# Variants of a nanobody designed against an allophanate hydrolase C-terminal domain-containing protein

The target was an allophanate hydrolase C-terminal domain-containing protein from Actinomycetes.

Target sequence: MALMFFNGGAMRGEPLHHLLAGSPFVTTAKTAPKYRFYAVGDQCPALYPVSHGGASVTGEVYDVSLDALRDKVLPSEPHELELGVVELADGSSAFAMLLRRPYTSHVALRDITEIGDWRAFKASA

Starting nanobody sequence: QLQLVESGGGLVQAGGSMRLSCAASRNITHWEVGWHRQAPGKQRELVAKIHQRYIHYADSVKGRFTISRDNTKNTVYLQMNSLKVEDTAVYYCAALNLYRRKTYWGQGTQVTVSS

Computed backbone of the complex, before any changes:
Amino acid sequence: MALMFFNGGAMRGEPLHHLLAGSPFVTTAKTAPKYRFYAVGDQCPALYPVSHGGASVTGEVYDVSLDALRDKVLPSEPHELELGVVELADGSSAFAMLLRRPYTSHVALRDITEIGDWRAFKASA
Amino acid sequence: QLQLVESGGGLVQAGGSMRLSCAASRNITHWEVGWHRQAPGKQRELVAKIHQRYIHYADSVKGRFTISRDNTKNTVYLQMNSLKVEDTAVYYCAALNLYRRKTYWGQGTQVTVSS
Repeated sequence: MALMFFNGGAMRGEPLHHLLAGSPFVTTAKTAPKYRFYAVGDQCPALYPVSHGGASVTGEVYDVSLDALRDKVLPSEPHELELGVVELADGSSAFAMLLRRPYTSHVALRDITEIGDWRAFKASA
Repeated sequence: QLQLVESGGGLVQAGGSMRLSCAASRNITHWEVGWHRQAPGKQRELVAKIHQRYIHYADSVKGRFTISRDNTKNTVYLQMNSLKVEDTAVYYCAALNLYRRKTYWGQGTQVTVSS
């Protein structure tokens, strides 16, 4: 079991929610204000930790089984992301998918940090 | 706008092999892409889908069909081996835009397996 923060397609009502395989919802949450938030190819959200100029990003925390993580969640994540740890606004930690450093400069990124919410980004279309 | 064009279908004898291709008009690297088929008088059914490294096959084709993709060519493939008469259908490529929550379909390609 692992607490994991989701901020995109695996959230409730989103197309990839089924990948959580019924893992329990814990809470809505925001990250600490330490992250940039990107859309990779406009299909996948990505968090990137920064020392300054970051914001809080809205998402949901689930108690994910290790089987679901290994077999469903991780295989469905884009190559540009890796499993890491984020700080939540309440000071606690959770697993999350983070943008890999080499991909900050040479992939199709849209910076959506000022929106900070995947559902709001999609609605702005 | 996305256009999908299937190719590679045709007539093949039972036990044979065939590879279908689905060429996309733009980058679909992060899209969920799948193959569906519809036999005469039957409902369209999922055959295989791929999203990133996650792959799913219908039970009826497991071990015989392989889905793959070449993101440099914006193309998804379905390798079909050990074909059976029951595999006869129109095969459709489908791509799901996760951002818009919209599925785009190709025109279909006929696969006919003769005994």

All structures and binding changes described here were predicted by a computational model, and none was measured.

## 1. R101K

The first change put lysine in place of the binder's CDR3 residue Arg101 (numbering is sequential along each chain). The arginine formed a salt bridge with target Glu14, hydrogen-bonded to the Gly13 backbone, rested against Pro15 and lay near the like charge of Lys122. Predicted affinity was essentially unchanged, and the starting design remained the running best.

Lysine kept all of these contacts except the salt bridge, while binder His51 gained a hydrogen bond to the backbone of target Ser76. The salt bridge may have contributed little, or the new bond may have offset its loss.

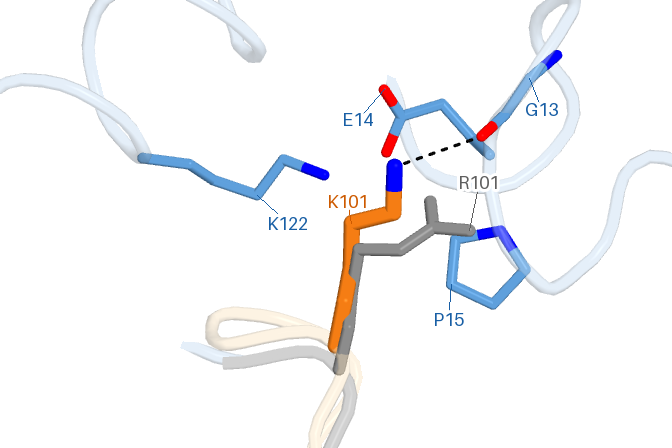
R101K, with the old side chain in gray, the new one in orange and target Gly13, Glu14, Pro15 and Lys122 in blue. These views use one predicted model apiece and draw its polar contacts as dashes; a bond that most other predictions lack is treated as absent in the text.

## 2. H30W and N97G

This variant replaced His30 in CDR1 with tryptophan and Asn97 in CDR3 with glycine. His30 lay against target Val40, Gln43 and Cys44 and hydrogen-bonded to Glu80, while Asn97 hydrogen-bonded to Gln43. Predicted binding was weaker, and neither change was kept.

The variant could not be placed reliably on the target. The bulk of tryptophan, lost hydrogen bonds or a more flexible CDR3 could each have contributed.

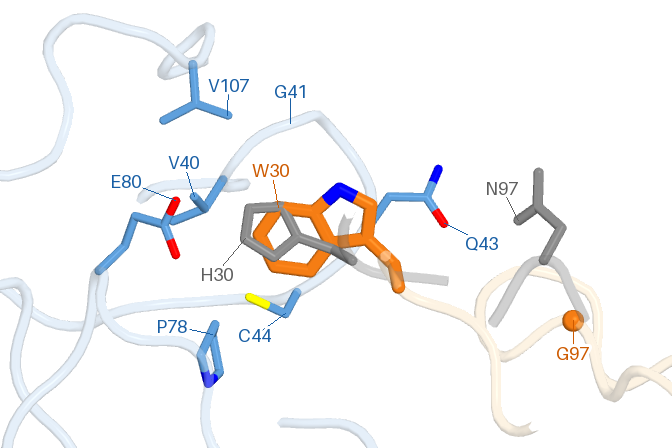
H30W and N97G, with target residues including Val40, Gln43, Cys44 and Glu80.

## 3. Q52L

Gln52 in CDR2, which sat against target Ser76, Glu77 and Pro78, became leucine. The variant was predicted to bind far worse, so glutamine stayed.

No dependable structure emerged to explain the loss. One possibility is that leucine, which forks at its gamma carbon, had the wrong shape for this stretch of the target.

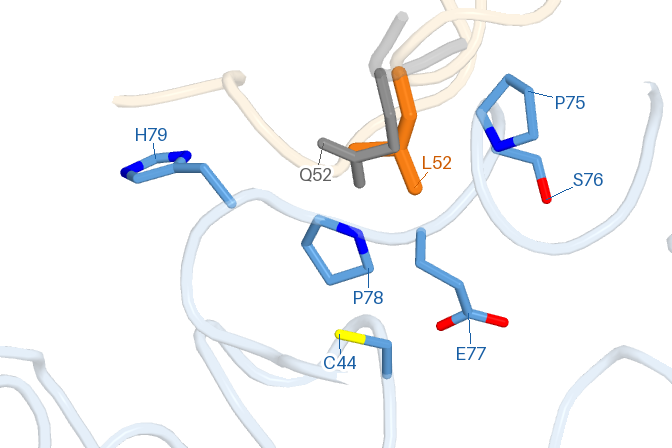
Q52L beside target Ser76, Glu77 and Pro78.

## 4. K49G and L96W

Lys49 in CDR2 became glycine, and Leu96 in CDR3 became tryptophan. The lysine only grazed target His18, and the leucine had no consistent target contact. Together the changes were predicted to destabilize the complex greatly, and both were dropped.

The binding geometry was uncertain, and the original contacts did not explain so large an effect. Either residue may have supported the shape of the binder's own loops.

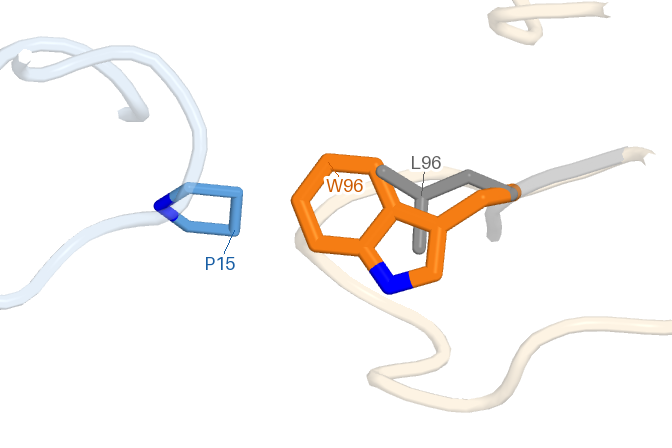
L96W near target Pro15, with the variant superimposed on the earlier design's pose.

## 5. R53V and L98N

Valine replaced Arg53 in CDR2, and asparagine replaced Leu98 in CDR3. Arg53 hydrogen-bonded to the backbones of target Leu74 and Pro75 and leaned on that proline. Leu98 covered target Pro15 and Leu16, with its backbone bonded to Gln43. Predicted affinity was much lower, leaving the running best unchanged.

New contacts could not be assigned with confidence. Valine cannot form side-chain hydrogen bonds, and polar asparagine is a poor match for a nonpolar patch, so either change could have been responsible.

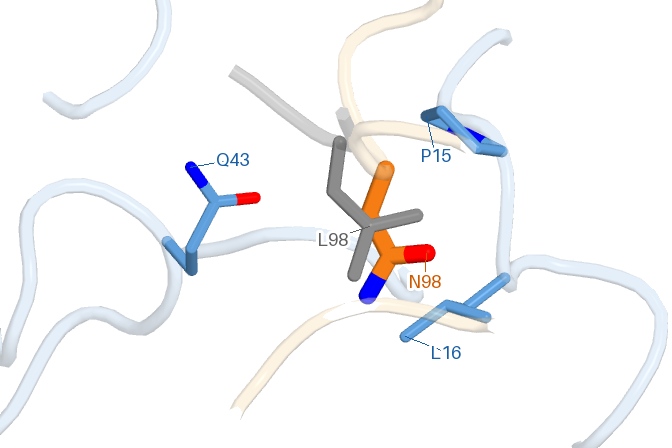
L98N overlaid on the earlier design's pose, with target Pro15, Leu16 and Gln43.

## 6. Y99F

This change removed the hydroxyl from Tyr99 in CDR3, whose side chain lay against target Phe121, Lys122 and Ala125. Predicted binding was stronger, and the variant became the running best.

Phe99 retained those contacts and also reached target Gln43 and Trp118. Elsewhere, Gln43 lost its contact with binder Trp31 and its hydrogen bonds to binder Asn97 and the Leu98 backbone. The less polar ring probably settled against the target's aromatic residues well enough to outweigh these losses.

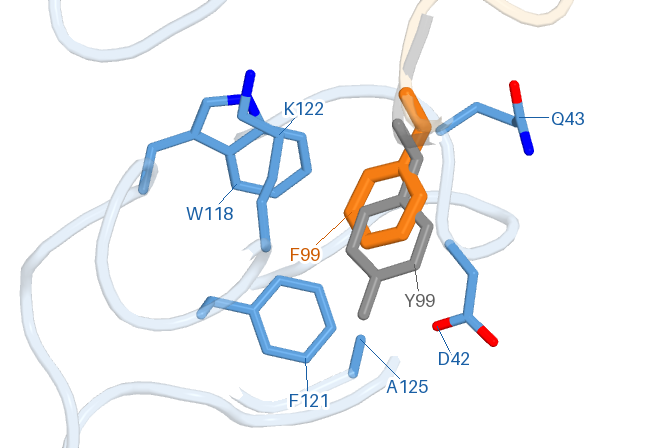
Y99F among target Gln43, Trp118, Phe121, Lys122 and Ala125.

## 7. N97S and L98W

Two CDR3 neighbors changed together, Asn97 to serine and Leu98 to tryptophan. In the running best, Asn97 only brushed target Gln43, while Leu98 still covered Pro15 and Leu16. The pair was predicted to bind much worse and was not carried forward.

The modelled complex was too uncertain to interpret. Tryptophan may have been too large for the leucine's site, although an effect of serine on the loop could not be excluded.

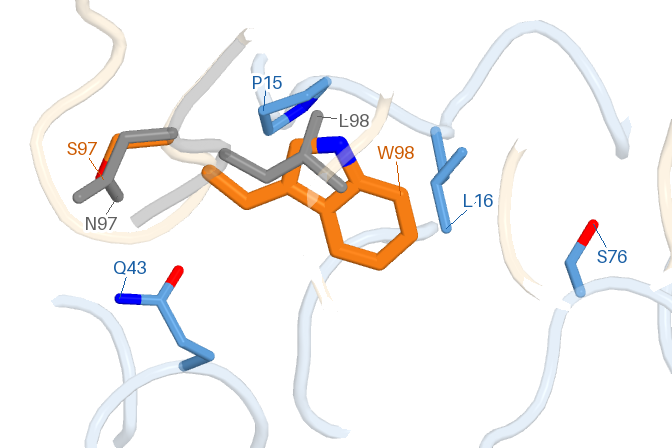
N97S and L98W, with target Pro15, Leu16, Gln43 and Ser76.

## 8. H51W and N97H

His51 in CDR2, which touched target Leu16 and Ser76, became tryptophan. Binder Asn97, in marginal contact with target Gln43, became histidine. Predicted affinity was far lower than for the running best, and the variant was set aside.

No reliable arrangement of the two proteins was obtained. Both replacements were larger than the originals, making crowding at either site plausible.

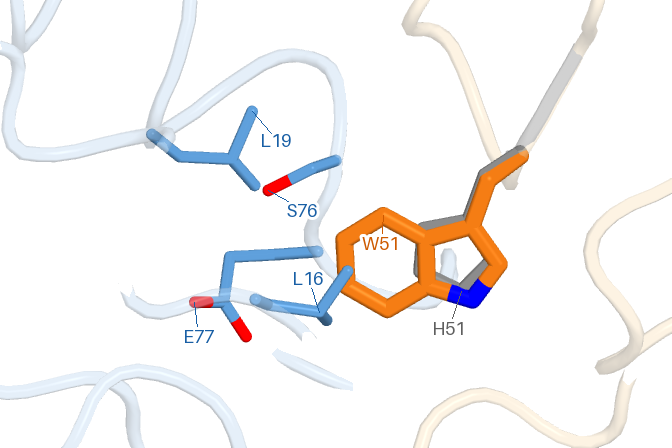
H51W placed on the earlier design's pose, near target Leu16, Leu19, Ser76 and Glu77.

## 9. K49N

Binder Lys49, with its slight contact to target His18, was changed on its own to asparagine. Predicted binding was far weaker, and lysine was retained.

The variant's position on the target was unresolved. Both variants lacking Lys49 had now fared badly, which its minimal contact did not explain. An indirect role for its charge or length, perhaps in supporting CDR2, was possible.

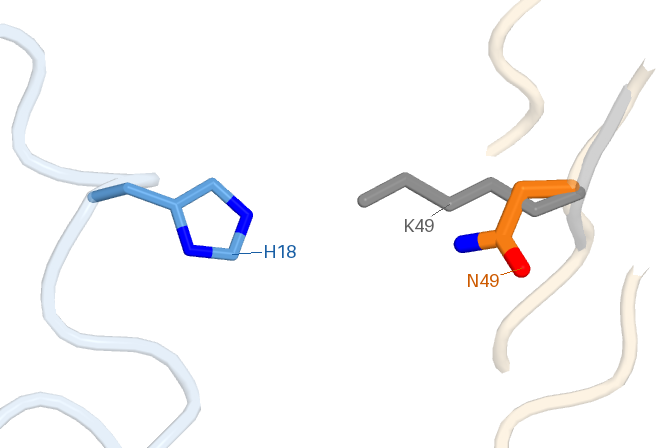
K49N and target His18, with the variant overlaid on the earlier design's pose.

## 10. Q52I

Isoleucine replaced binder Gln52 against target Ser76, Glu77 and Pro78. The variant was predicted to bind about as well as the running best, which kept its glutamine.

Ile52 touched the same target residues, while binder His30 traded contact with target Cys44 for Pro78. The glutamine amide therefore appeared dispensable. The contrast with leucine suggested that branching mattered more than polarity, although the two changes were made in designs that differed at position 99.

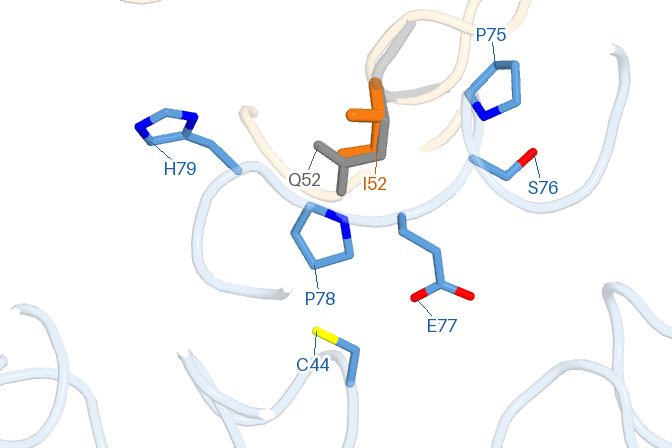
Q52I, with target Cys44, Ser76, Glu77 and Pro78.

## 11. F99E

Binder Phe99, which contacted target Gln43, Trp118, Phe121, Lys122 and Ala125, became glutamate. This change was predicted to destabilize the complex severely and was discarded.

The glutamate's contacts could not be established. Replacing the ring probably removed aromatic packing and put a charge on a largely nonpolar surface, a cost that nearby target Lys122 apparently did not repay.

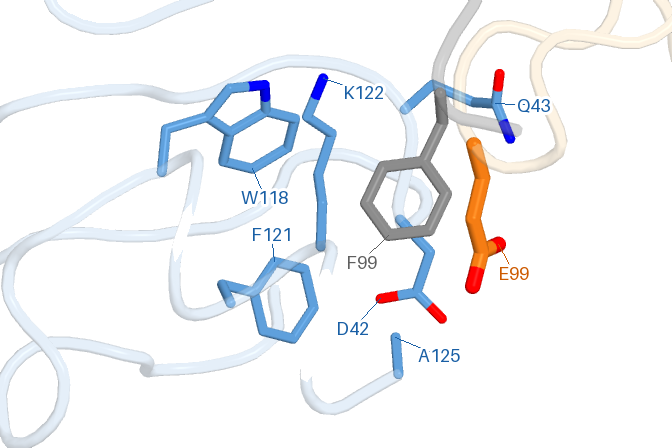
F99E superimposed on the earlier design's pose, with target Gln43, Trp118, Phe121 and Lys122.

## 12. H30Y and H51Y

Two binder histidines became tyrosines. His30 had touched target Gln43 and Cys44 and hydrogen-bonded to Glu80, while His51 had rested against Leu16 and Ser76. Predicted affinity was higher, and both changes joined Y99F in the running best.

Tyr30 preserved the histidine's contacts, including the hydrogen bond, and added packing against target Val40, Pro78 and Glu80. Tyr51 had the same partners as before. The longer reach at position 30 offered a likely explanation, but this variant alone could not separate the two changes.

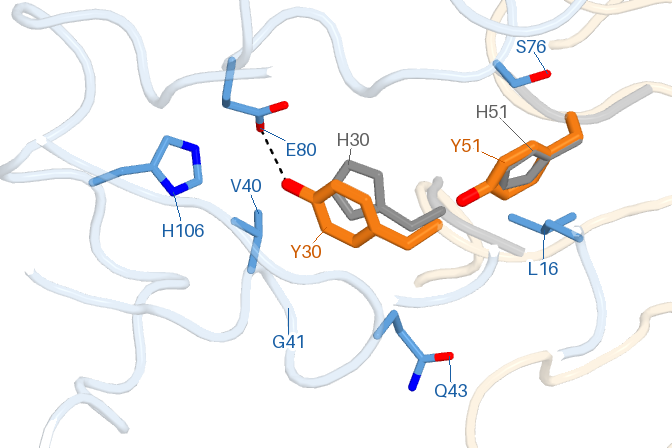
H30Y and H51Y, with target residues including Leu16, Val40, Gln43, Ser76 and Glu80.

## 13. Y30T

Threonine replaced binder Tyr30, which spanned target Val40, Gln43, Cys44, Pro78 and Glu80 and hydrogen-bonded to the last of these. The variant was predicted to bind worse, so tyrosine remained.

Thr30 touched only target Gln43, although binder Phe99 picked up a contact with target Asp42. Threonine also carries a hydroxyl, but it was probably too short to reach Glu80 or cover the surface beneath the ring.

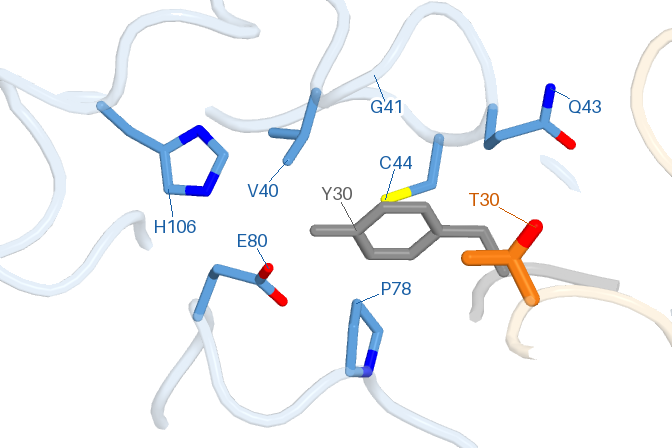
Y30T facing target Val40, Gln43, Cys44, Pro78 and Glu80.

## 14. Y54L

Tyr54 in CDR2 became leucine. The tyrosine lay against target Leu19, Lys72, Pro75 and Ser76 and shared a backbone-to-backbone hydrogen bond with Pro75. The change was predicted to stabilize the complex and was carried into the running best.

Leu54 contacted the same residues, but the backbone bond was no longer present. The contacts alone thus did not explain the gain. A smaller aliphatic side chain may have fitted more easily against these helical residues.

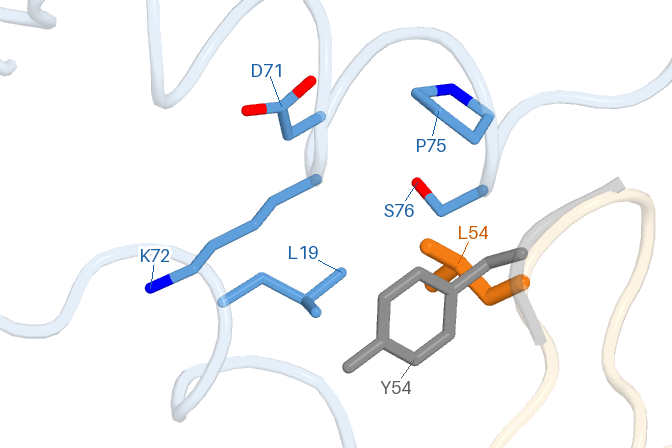
Y54L against target Leu19, Lys72, Pro75 and Ser76.

## 15. Y51H

Binder Tyr51, in contact with target Leu16 and Ser76, was returned to histidine. Predicted binding was about the same, and the running best kept tyrosine.

His51 touched the same partners, so either ring seemed adequate. By isolating position 51, this variant suggested that H30Y had supplied most of the gain in variant 12.

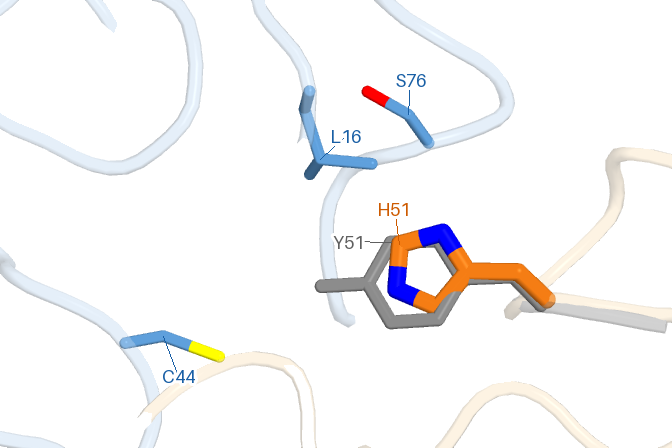
Y51H, with target Leu16, Cys44 and Ser76.

## 16. R101Q

Glutamine replaced binder Arg101, which in the running best hydrogen-bonded to the backbone of target Gly13, touched Pro15 and sat near Lys122. Predicted affinity showed no clear change, and arginine stayed.

Gln101 kept only the contact with target Pro15. Relief of charge repulsion may have balanced the lost hydrogen bond, or both interactions may have been minor.

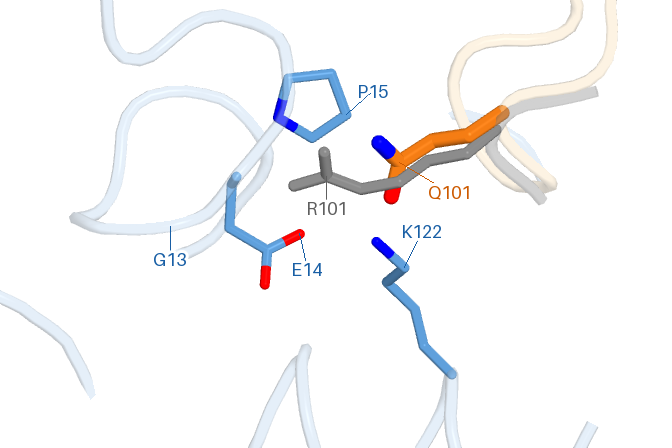
R101Q near target Gly13, Glu14, Pro15 and Lys122.

## Overall best design and target preferences

Variant 14 was the overall best, carrying H30Y, H51Y, Y54L and Y99F. It was predicted to bind far better than the starting design, and its interface was modelled with confidence.

Final sequence: QLQLVESGGGLVQAGGSMRLSCAASRNITYWEVGWHRQAPGKQRELVAKIYQRLIHYADSVKGRFTISRDNTKNTVYLQMNSLKVEDTAVYYCAALNLFRRKTYWGQGTQVTVSS

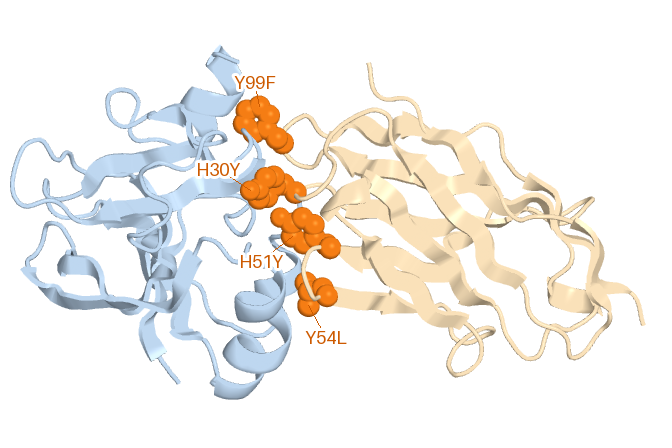
The whole final complex, with the target in pale blue, the binder in pale orange and side chains that differ from the start as orange spheres.

The predictions favored well-fitted packing from all three CDRs. At binder position 30, they preferred tyrosine, whose ring covered the target surface around Val40, Cys44 and Pro78 while the residue hydrogen-bonded to Glu80. Position 54 did better with leucine than tyrosine against target Leu19, Lys72 and Pro75. Position 99 did best with a nonpolar aromatic ring beside target Trp118 and Phe121.

Other binder positions allowed more choice: histidine or tyrosine at 51, glutamine or isoleucine at 52, and arginine, lysine or glutamine at 101. The predictions also favored keeping Lys49 despite its scant contact. Binder Arg53, Leu96, Asn97 and Leu98 were changed only in pairs, all with weaker predicted binding, so retaining them was the cautious choice even though their individual importance was unresolved.

The single changes to avoid, on these predictions, were a short side chain such as threonine at 30, asparagine at 49, leucine at 52 and a negative charge at 99. Added bulk was no general remedy either, since every paired variant that introduced tryptophan was predicted to bind worse.